Biochemist: A tyrosine on one of the target's strands lies right under the binder's first helix. The target is a glyoxalase from Micromonospora, possibly just one domain, and the binder is a 71-residue helical minibinder.

Target sequence: MSRSTTPITWFEIGTDRPEEAEKFYGELFGWTFEEQGSANGGSYRVTGAGGDTGIGGAIRGTDGTSPTYTVFYAEVADVAETCRRAEAAGGRVLVPARTTPSGLTSAHLLDSTGNRLGIFTPPPQQS

Starting binder: NEDEEAKFLKDMLRALFRAVIHRMAKRGKSSFTERDIDDMVDAEFAEAYGVSPEEYEEIRKEMKEEFRASQ

Predicted starting complex, target first:
């Protein structure tokens, strides 16, 4: 491939009214949700949104002390280089690039207009 | 404000874990294990997100439980 891809692989919608949000997206888009537990007393409702070939995401119930949000996570080839390009383009690096022992590299950014996003390179596959 | 930023960053740490876990589950056969979850976020990494040691341990435990449920 002469061109890298930068797929969005996850999204998260944070709200203090997760039941209402689930109804909204369920009625509007036909999304179905499976609830997963939450240690913080909120909820985490997972959806496959686009099926096996689409991205998945979740509605996260918050405690109401945080603003509502929608964020996405993009898989990139080179997190450190992407961070440099983001700053050159008017964004900011909120959490610097870091590679863990598993091989996961990640960072969090602020785009040039103030929206937050995550970027990562997943750990290498086995075999 | 700073309190809202710090709380948002904590939420983003959880979302990062979930994005990676979901991505690895879509691969099918995977070298990703519970040890990788332990290694995805260490204390220095968590500090950059403003996460206390107690919150760090809670998040790790939570993500391991979600990982097990996804198997």
């Amino acid at each position: 491939m002469s061109r890298s891809t930068t797929p969005i692989t996850w999204f998260e919608i944070g709200t203090d009214r997760p039941e209402e949000a689930e109804k909204f997206y369920g009625e509007l888009f036909g999304w179905t949700f499976e609830e997963q537990g939450s240690a913080n007393g909120g909820s985490y409702r997972v959806t496959g949104a686009g099926g096996d070939t689409g991205i998945g995401g979740a509605i996260r119930g918050t405690d109401g002390t945080s603003p509502t949000y929608t964020v996405f996570y993009a898989e990139v080839a080179d997190v450190a280089e992407t961070c440099r390009r983001a700053e050159a383009a008017g964004g900011r690096v909120l959490v610097p690039a870091r590679t863990t022992p598993s091989g996961l590299t990640s960072a969090h950014l602020l785009d040039s207009t103030g929206n937050r996003l995550g970027i990562f390179t997943p750990p290498p596959q086995q075999s | 404000n700073e309190d809202e930023e710090a709380k948002f960053l904590k939420d983003m740490l959880r979302a990062l874990f979930r994005a990676v876990i979901h991505r690895m589950a879509k691969r099918g056969k995977s070298s990703f294990t519970e040890r990788d979850i332990d290694d995805m976020v260490d204390a220095e990494f968590a500090e950059a997100y403003g996460v206390s040691p107690e919150e760090y341990e809670e998040i790790r435990k939570e993500m391991k439980e979600e990982f097990r449920a996804s198997q």

How should I read the results?

Structural biologist: Every structure and binding effect here comes from a model, and none is an experimental observation. Each variant is compared with the template, the best design up to that point.

Biochemist: What does F8L, in the binder's first helix, do?

Structural biologist: Predicted affinity is higher. The phenylalanine lies against the target's Y69, V71 and R116, whereas leucine sits against P67 and Y69. Binder D11 also gains a hydrogen bond to target S66. A smaller hydrophobic side chain may let the helix settle better here. This becomes the template.

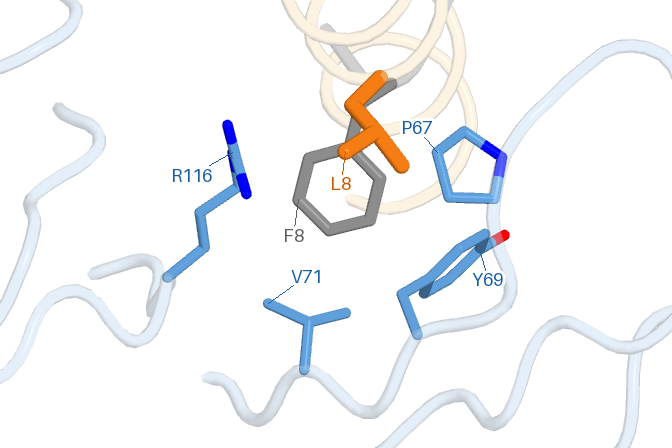
F8L with target P67, Y69, V71 and R116, showing the old side chain in gray, the new one in orange and target residues in blue. These views use one predicted model apiece and draw its polar contacts as dashes; only those that persist from model to model count as bonds in the text.

Biochemist: And R14Q, along the same helix?

Structural biologist: It ranks higher and is carried forward. The arginine only grazes target N40, and in the starting design it lies near the target's R60, another positive charge. Neutral glutamine hydrogen-bonds to R60, plausibly replacing repulsion with attraction, although binder R18 loses its salt bridge to target E12.

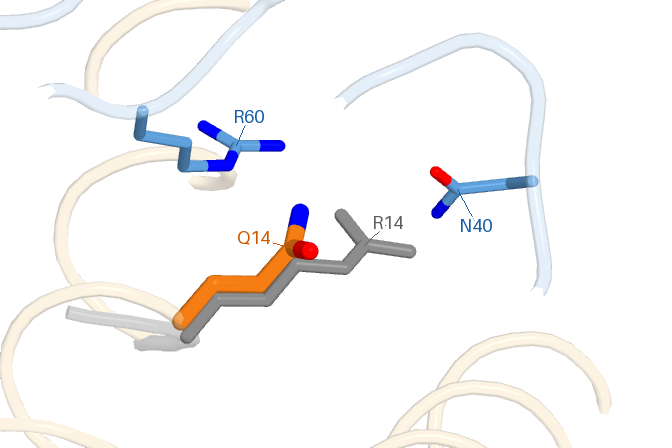
R14Q with target N40 and R60.

Biochemist: What about K7A together with F45L, in the third helix?

Structural biologist: The pair is predicted to bind more tightly, and both changes stay. Alanine still touches target T65 and S66, without the lysine's hydrogen bond to the T65 backbone. Leucine covers target R98 and T100 as the phenylalanine does, and binder R18 regains its salt bridge. Neither change can be credited alone.

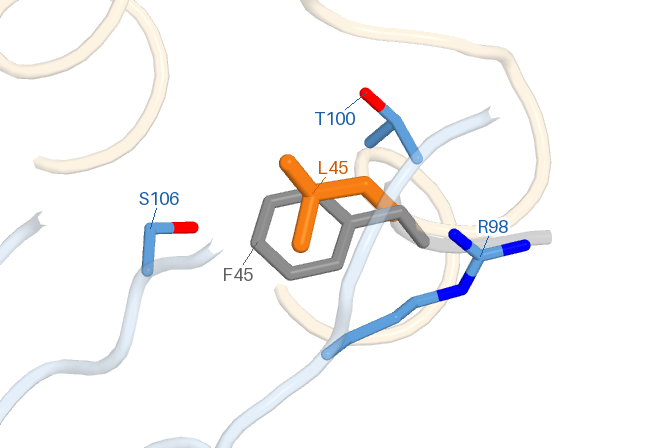
F45L with target R98, T100 and S106.

Biochemist: Suppose that position changes again, with L45N?

Structural biologist: Predicted affinity is much lower, so leucine stays. Its packing against target R98 and T100 gives way to faint contact with V95 and R98. This spot probably needs a nonpolar surface, which leucine and phenylalanine offer and asparagine lacks.

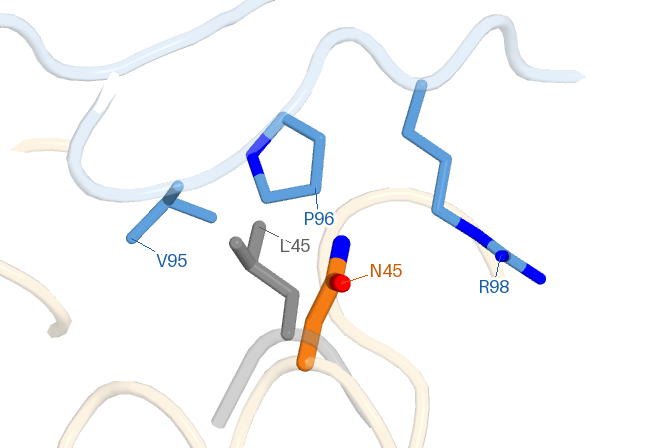
L45N with target V95, P96 and R98, the old binder laid onto the new pose.

Biochemist: How does A15S fare with M40L, in the second helix?

Structural biologist: Together they are predicted to stabilize the complex, giving a new template. Alanine rests on target E12 and Y73, the tyrosine under the helix, and serine hydrogen-bonds to both. Leucine keeps the methionine's backbone hydrogen bond to target T100, adds one to S102, and nestles against L104 and P123. This variant alone cannot separate their effects.

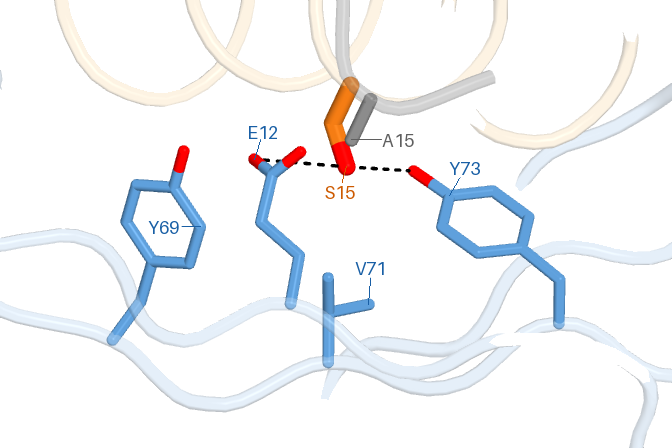
A15S with target E12, Y69, V71 and Y73.

Biochemist: What happens with R27V, late in the first helix?

Structural biologist: It ranks far lower and is dropped. The arginine hydrogen-bonds to the backbone of target P123 and lies along Q125, while valine finds no lasting partner. The binder shifts, losing contacts at the helix's other end too. The arginine's reach may help hold the whole helix in place.

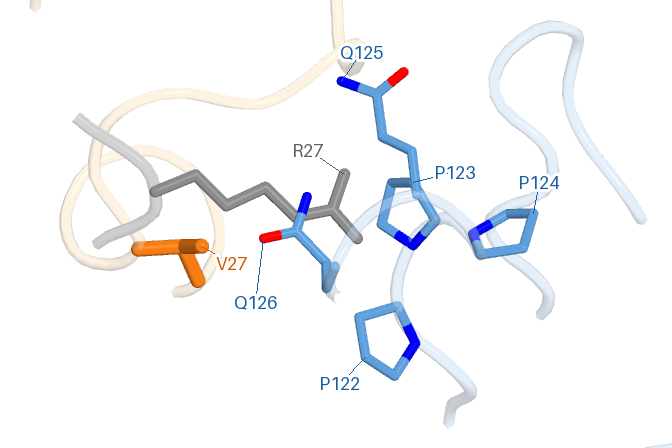
R27V with target P122, P123, P124, Q125 and Q126.

Biochemist: And R23N, one turn earlier?

Structural biologist: That is predicted to impair binding severely, so the arginine remains. It forms a salt bridge with target E75 and leans on F120. Asparagine keeps F120, touches W10 and hydrogen-bonds to T9, but the salt bridge goes and the binder moves. The new contacts apparently cannot replace a long, positive side chain.

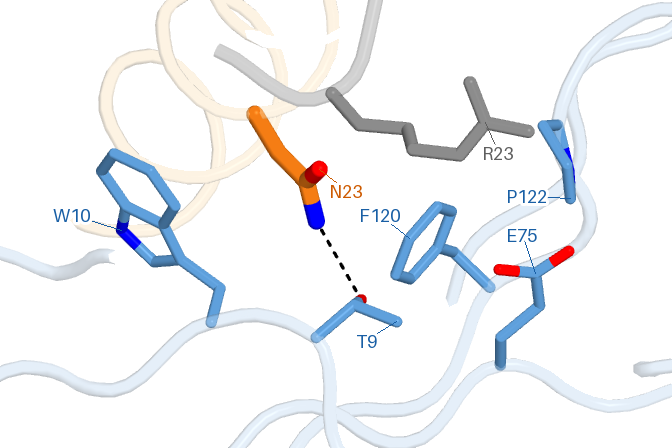
R23N with target T9, W10, E75, F120 and P122.

Biochemist: What does D11E give?

Structural biologist: A far lower rank, with no reliable placement of the binder. The template's aspartate, which stays, pairs with target R60, hydrogen-bonds to S66 and touches Y69. Glutamate has the same charge, so its extra methylene presumably spoils that geometry.

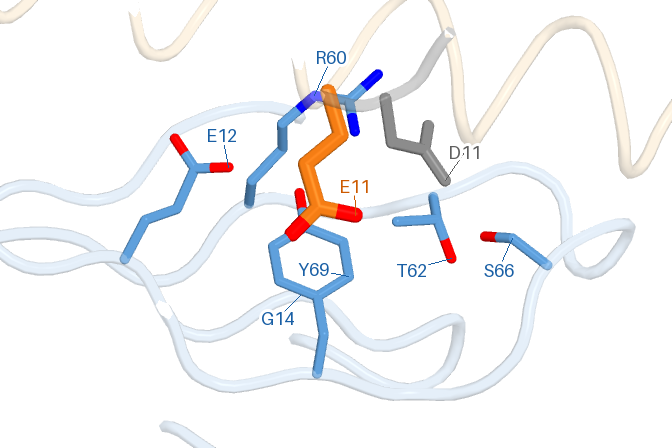
D11E laid onto the template's pose, with target E12, R60, S66 and Y69.

Biochemist: What of S15F combined with D39Y, in the second helix?

Structural biologist: The pair is predicted to bind much more weakly, and neither is kept. The model cannot dock this variant with confidence. In the template, S15 sits against target Y73 and bonds to it and E12, while D39 makes a backbone hydrogen bond with target S102. A ring could crowd position 15, but either change may be responsible.

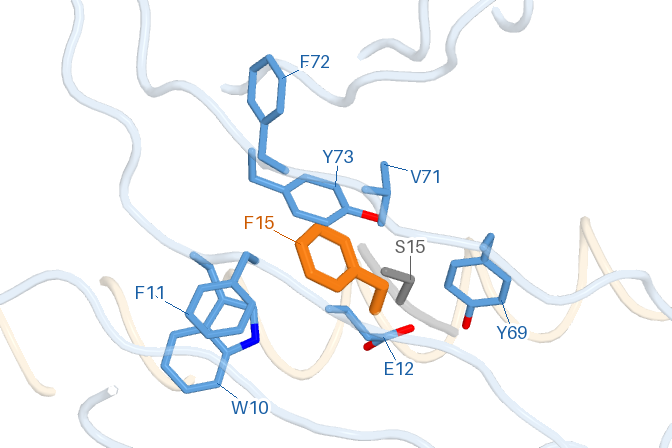
S15F laid onto the template's pose, with target W10, E12, Y69, V71 and Y73.

Biochemist: Returning to position 8, what about L8Q?

Structural biologist: Predicted affinity is far lower, and the binding mode becomes uncertain. The template's leucine tucks among target S66, P67, Y69 and R116. A polar amide probably cannot pay for shedding its water there, so leucine is retained.

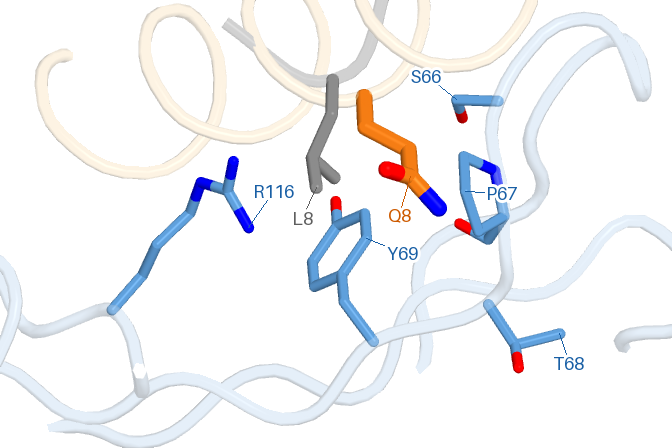
L8Q laid onto the template's pose, with target S66, P67, Y69 and R116.

Biochemist: How does E66D, in the binder's fourth helix, come out?

Structural biologist: It ranks far lower, yields no trustworthy pose and is discarded. The glutamate only brushes target Q36, G37, S38 and Y44, so the contacts do not explain the loss.

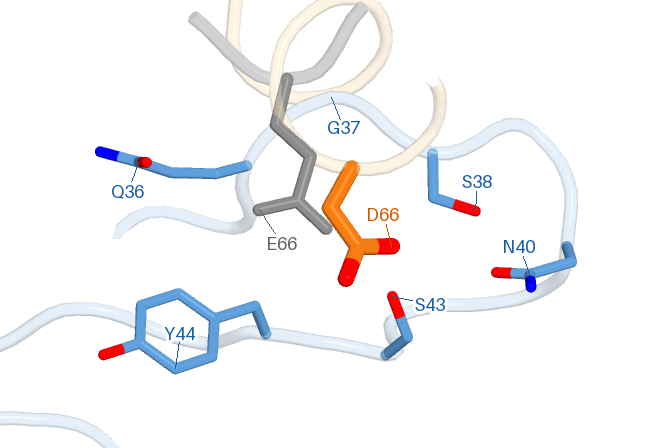
E66D laid onto the template's pose, with target Q36, G37, S38 and Y44.

Biochemist: And E66N?

Structural biologist: It too is predicted to destabilize the complex greatly, again without a settled pose, so glutamate stays. Both replacements are shorter and less favorable in a helix. The cost might lie in the binder's own fold, but that is conjecture.

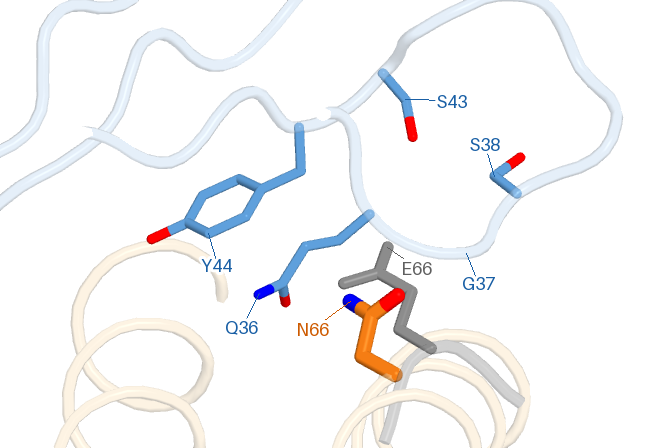
E66N laid onto the template's pose, with target Q36, G37, S38 and Y44.

Biochemist: What does Y49F do in the third helix?

Structural biologist: Predicted affinity is much lower, and the template stands. Both rings lie against target V95 and H108, but only tyrosine hydrogen-bonds to H108. Binder L40 also loses touch with target L104. With the ring's contacts preserved, the missing hydroxyl is the likely cause.

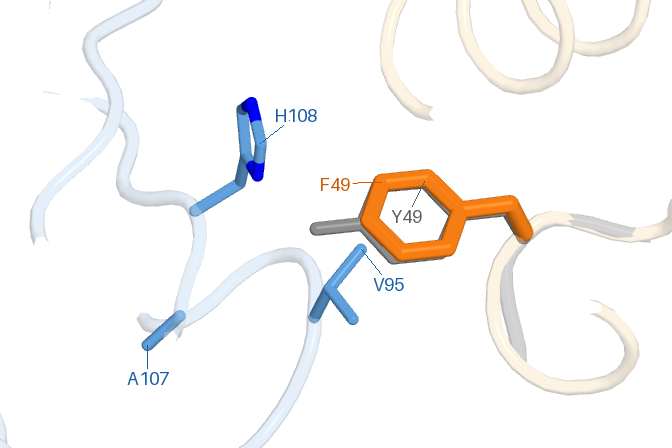
Y49F with target V95, A107 and H108.

Biochemist: And Y49T?

Structural biologist: It ranks far lower as well, with no dependable pose, and is set aside. Threonine has a hydroxyl but is probably too short to reach target H108 or cover V95. Tyrosine seems to supply both the surface and the reach.

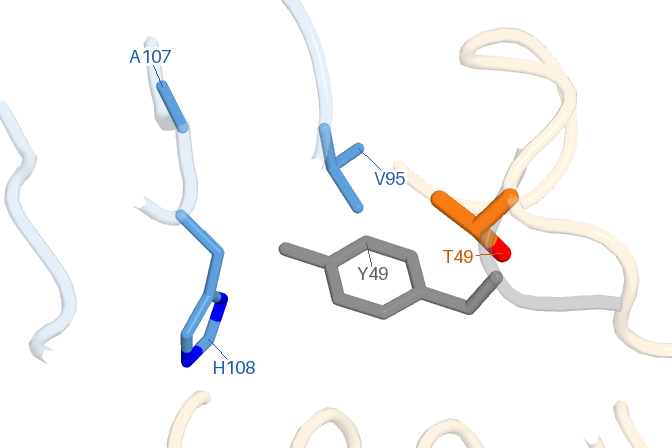
Y49T laid onto the template's pose, with target V95, A107 and H108.

Biochemist: How about L8M?

Structural biologist: It is predicted to bind more weakly, so leucine stays. Methionine keeps target R116 but loses S66, P67 and Y69, and binder D42 loses its salt bridge to target R98. Given the phenylalanine and glutamine results, this spot appears to prefer a compact, branched hydrophobic side chain.

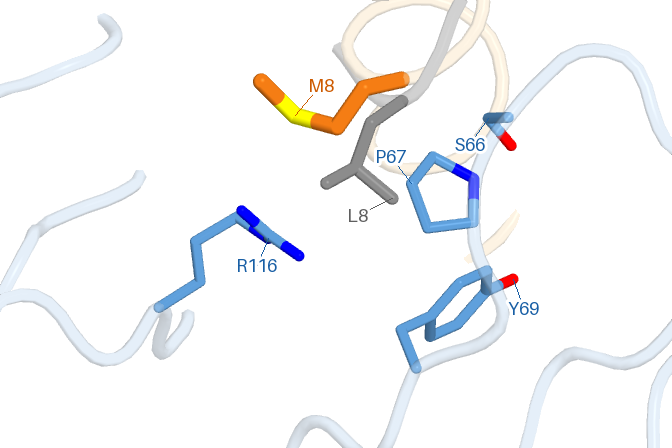
L8M with target S66, P67, Y69 and R116.

Biochemist: What if S15A restores the original residue?

Structural biologist: It ranks about the same, and the template keeps serine. Alanine still rests on target Y73, without the hydrogen bonds to E12 and Y73. Those bonds therefore seem to add little, which points to M40L as the main source of the earlier paired gain.

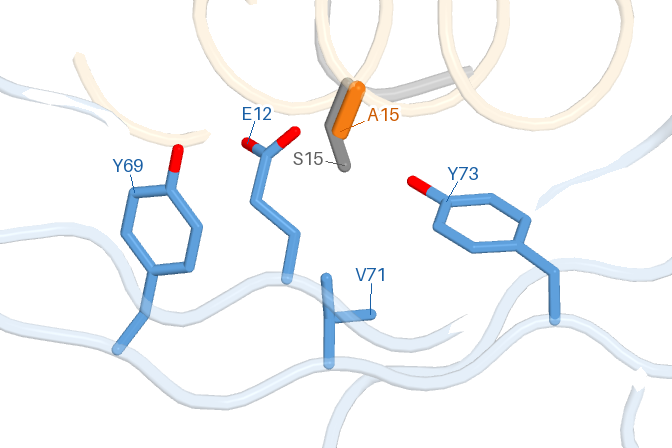
S15A with target E12, Y69, V71 and Y73.

Biochemist: What is the result of L40P?

Structural biologist: It is predicted to impair binding sharply, leaving the binder's position unresolved, and is not kept. Leucine contacts target L104 and P123 while its backbone bonds to T100 and S102. Proline has no backbone NH to donate and could distort the helix, besides removing leucine's bulk.

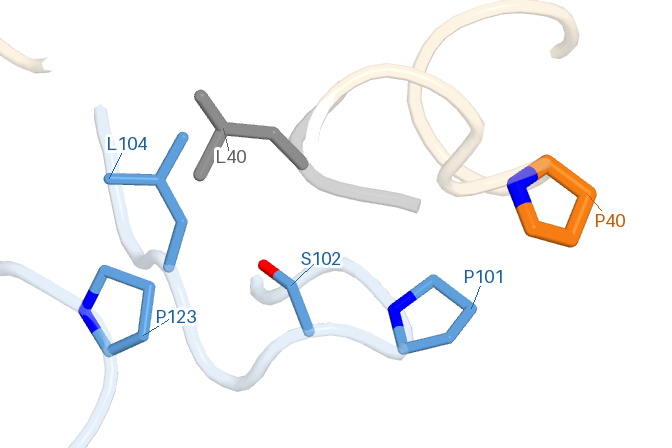
L40P laid onto the template's pose, with target P101, S102, L104 and P123.

Biochemist: And D42F, in the loop after the second helix?

Structural biologist: It ranks far lower, with no convincing docked arrangement, so aspartate remains. That residue forms a salt bridge with target R98 and sits against T100 and P101. Phenylalanine cannot pair with the arginine and may not fit the loop.

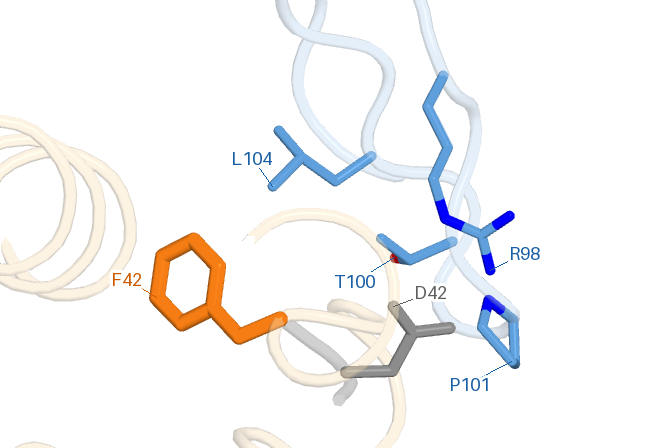
D42F laid onto the template's pose, with target R98, T100, P101 and L104.

Biochemist: Which design is best overall?

Structural biologist: The one carrying K7A, F8L, R14Q, A15S, M40L and F45L. It ranks far higher than the start, and its predicted interface is confident.

Final binder: NEDEEAALLKDMLQSLFRAVIHRMAKRGKSSFTERDIDDLVDAELAEAYGVSPEEYEEIRKEMKEEFRASQ

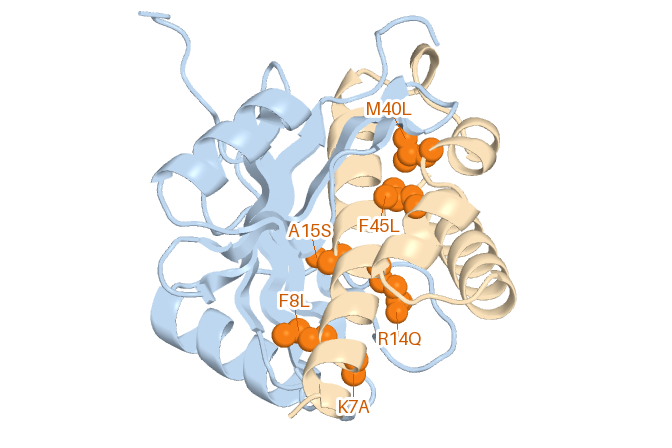
The whole final complex, with the target pale blue, the binder pale orange and side chains that differ from the start as orange spheres.

Biochemist: What does this target want from a binder?

Structural biologist: The predictions favor a helix lying across its strands, with binder M12, L16, A19 and V20 covering a surface that includes target W10, Y69, Y73 and F120, though those positions are not varied here. They favor leucine at binder position 8 against P67 and Y69, at 40 against L104 and P123, and at 45 against R98 and T100. Position 15, over Y73, takes serine or alanine equally well.

Around that core, they favor precise polar partners. The target's R60 suits the binder's short acidic D11 and neutral Q14, and its R98 suits D42. Binder R23 reaches target E75, R27 reaches the P123 backbone, and Y49 offers its hydroxyl to H108. E66 is worth keeping, for unclear reasons.

The predictions argue against polar amides at 8 or 45, positive charge at 14, a longer acid at 11, and shorter side chains at 23, 27 or 66. They also disfavor proline at 40, phenylalanine at 42, and giving up the tyrosine at 49.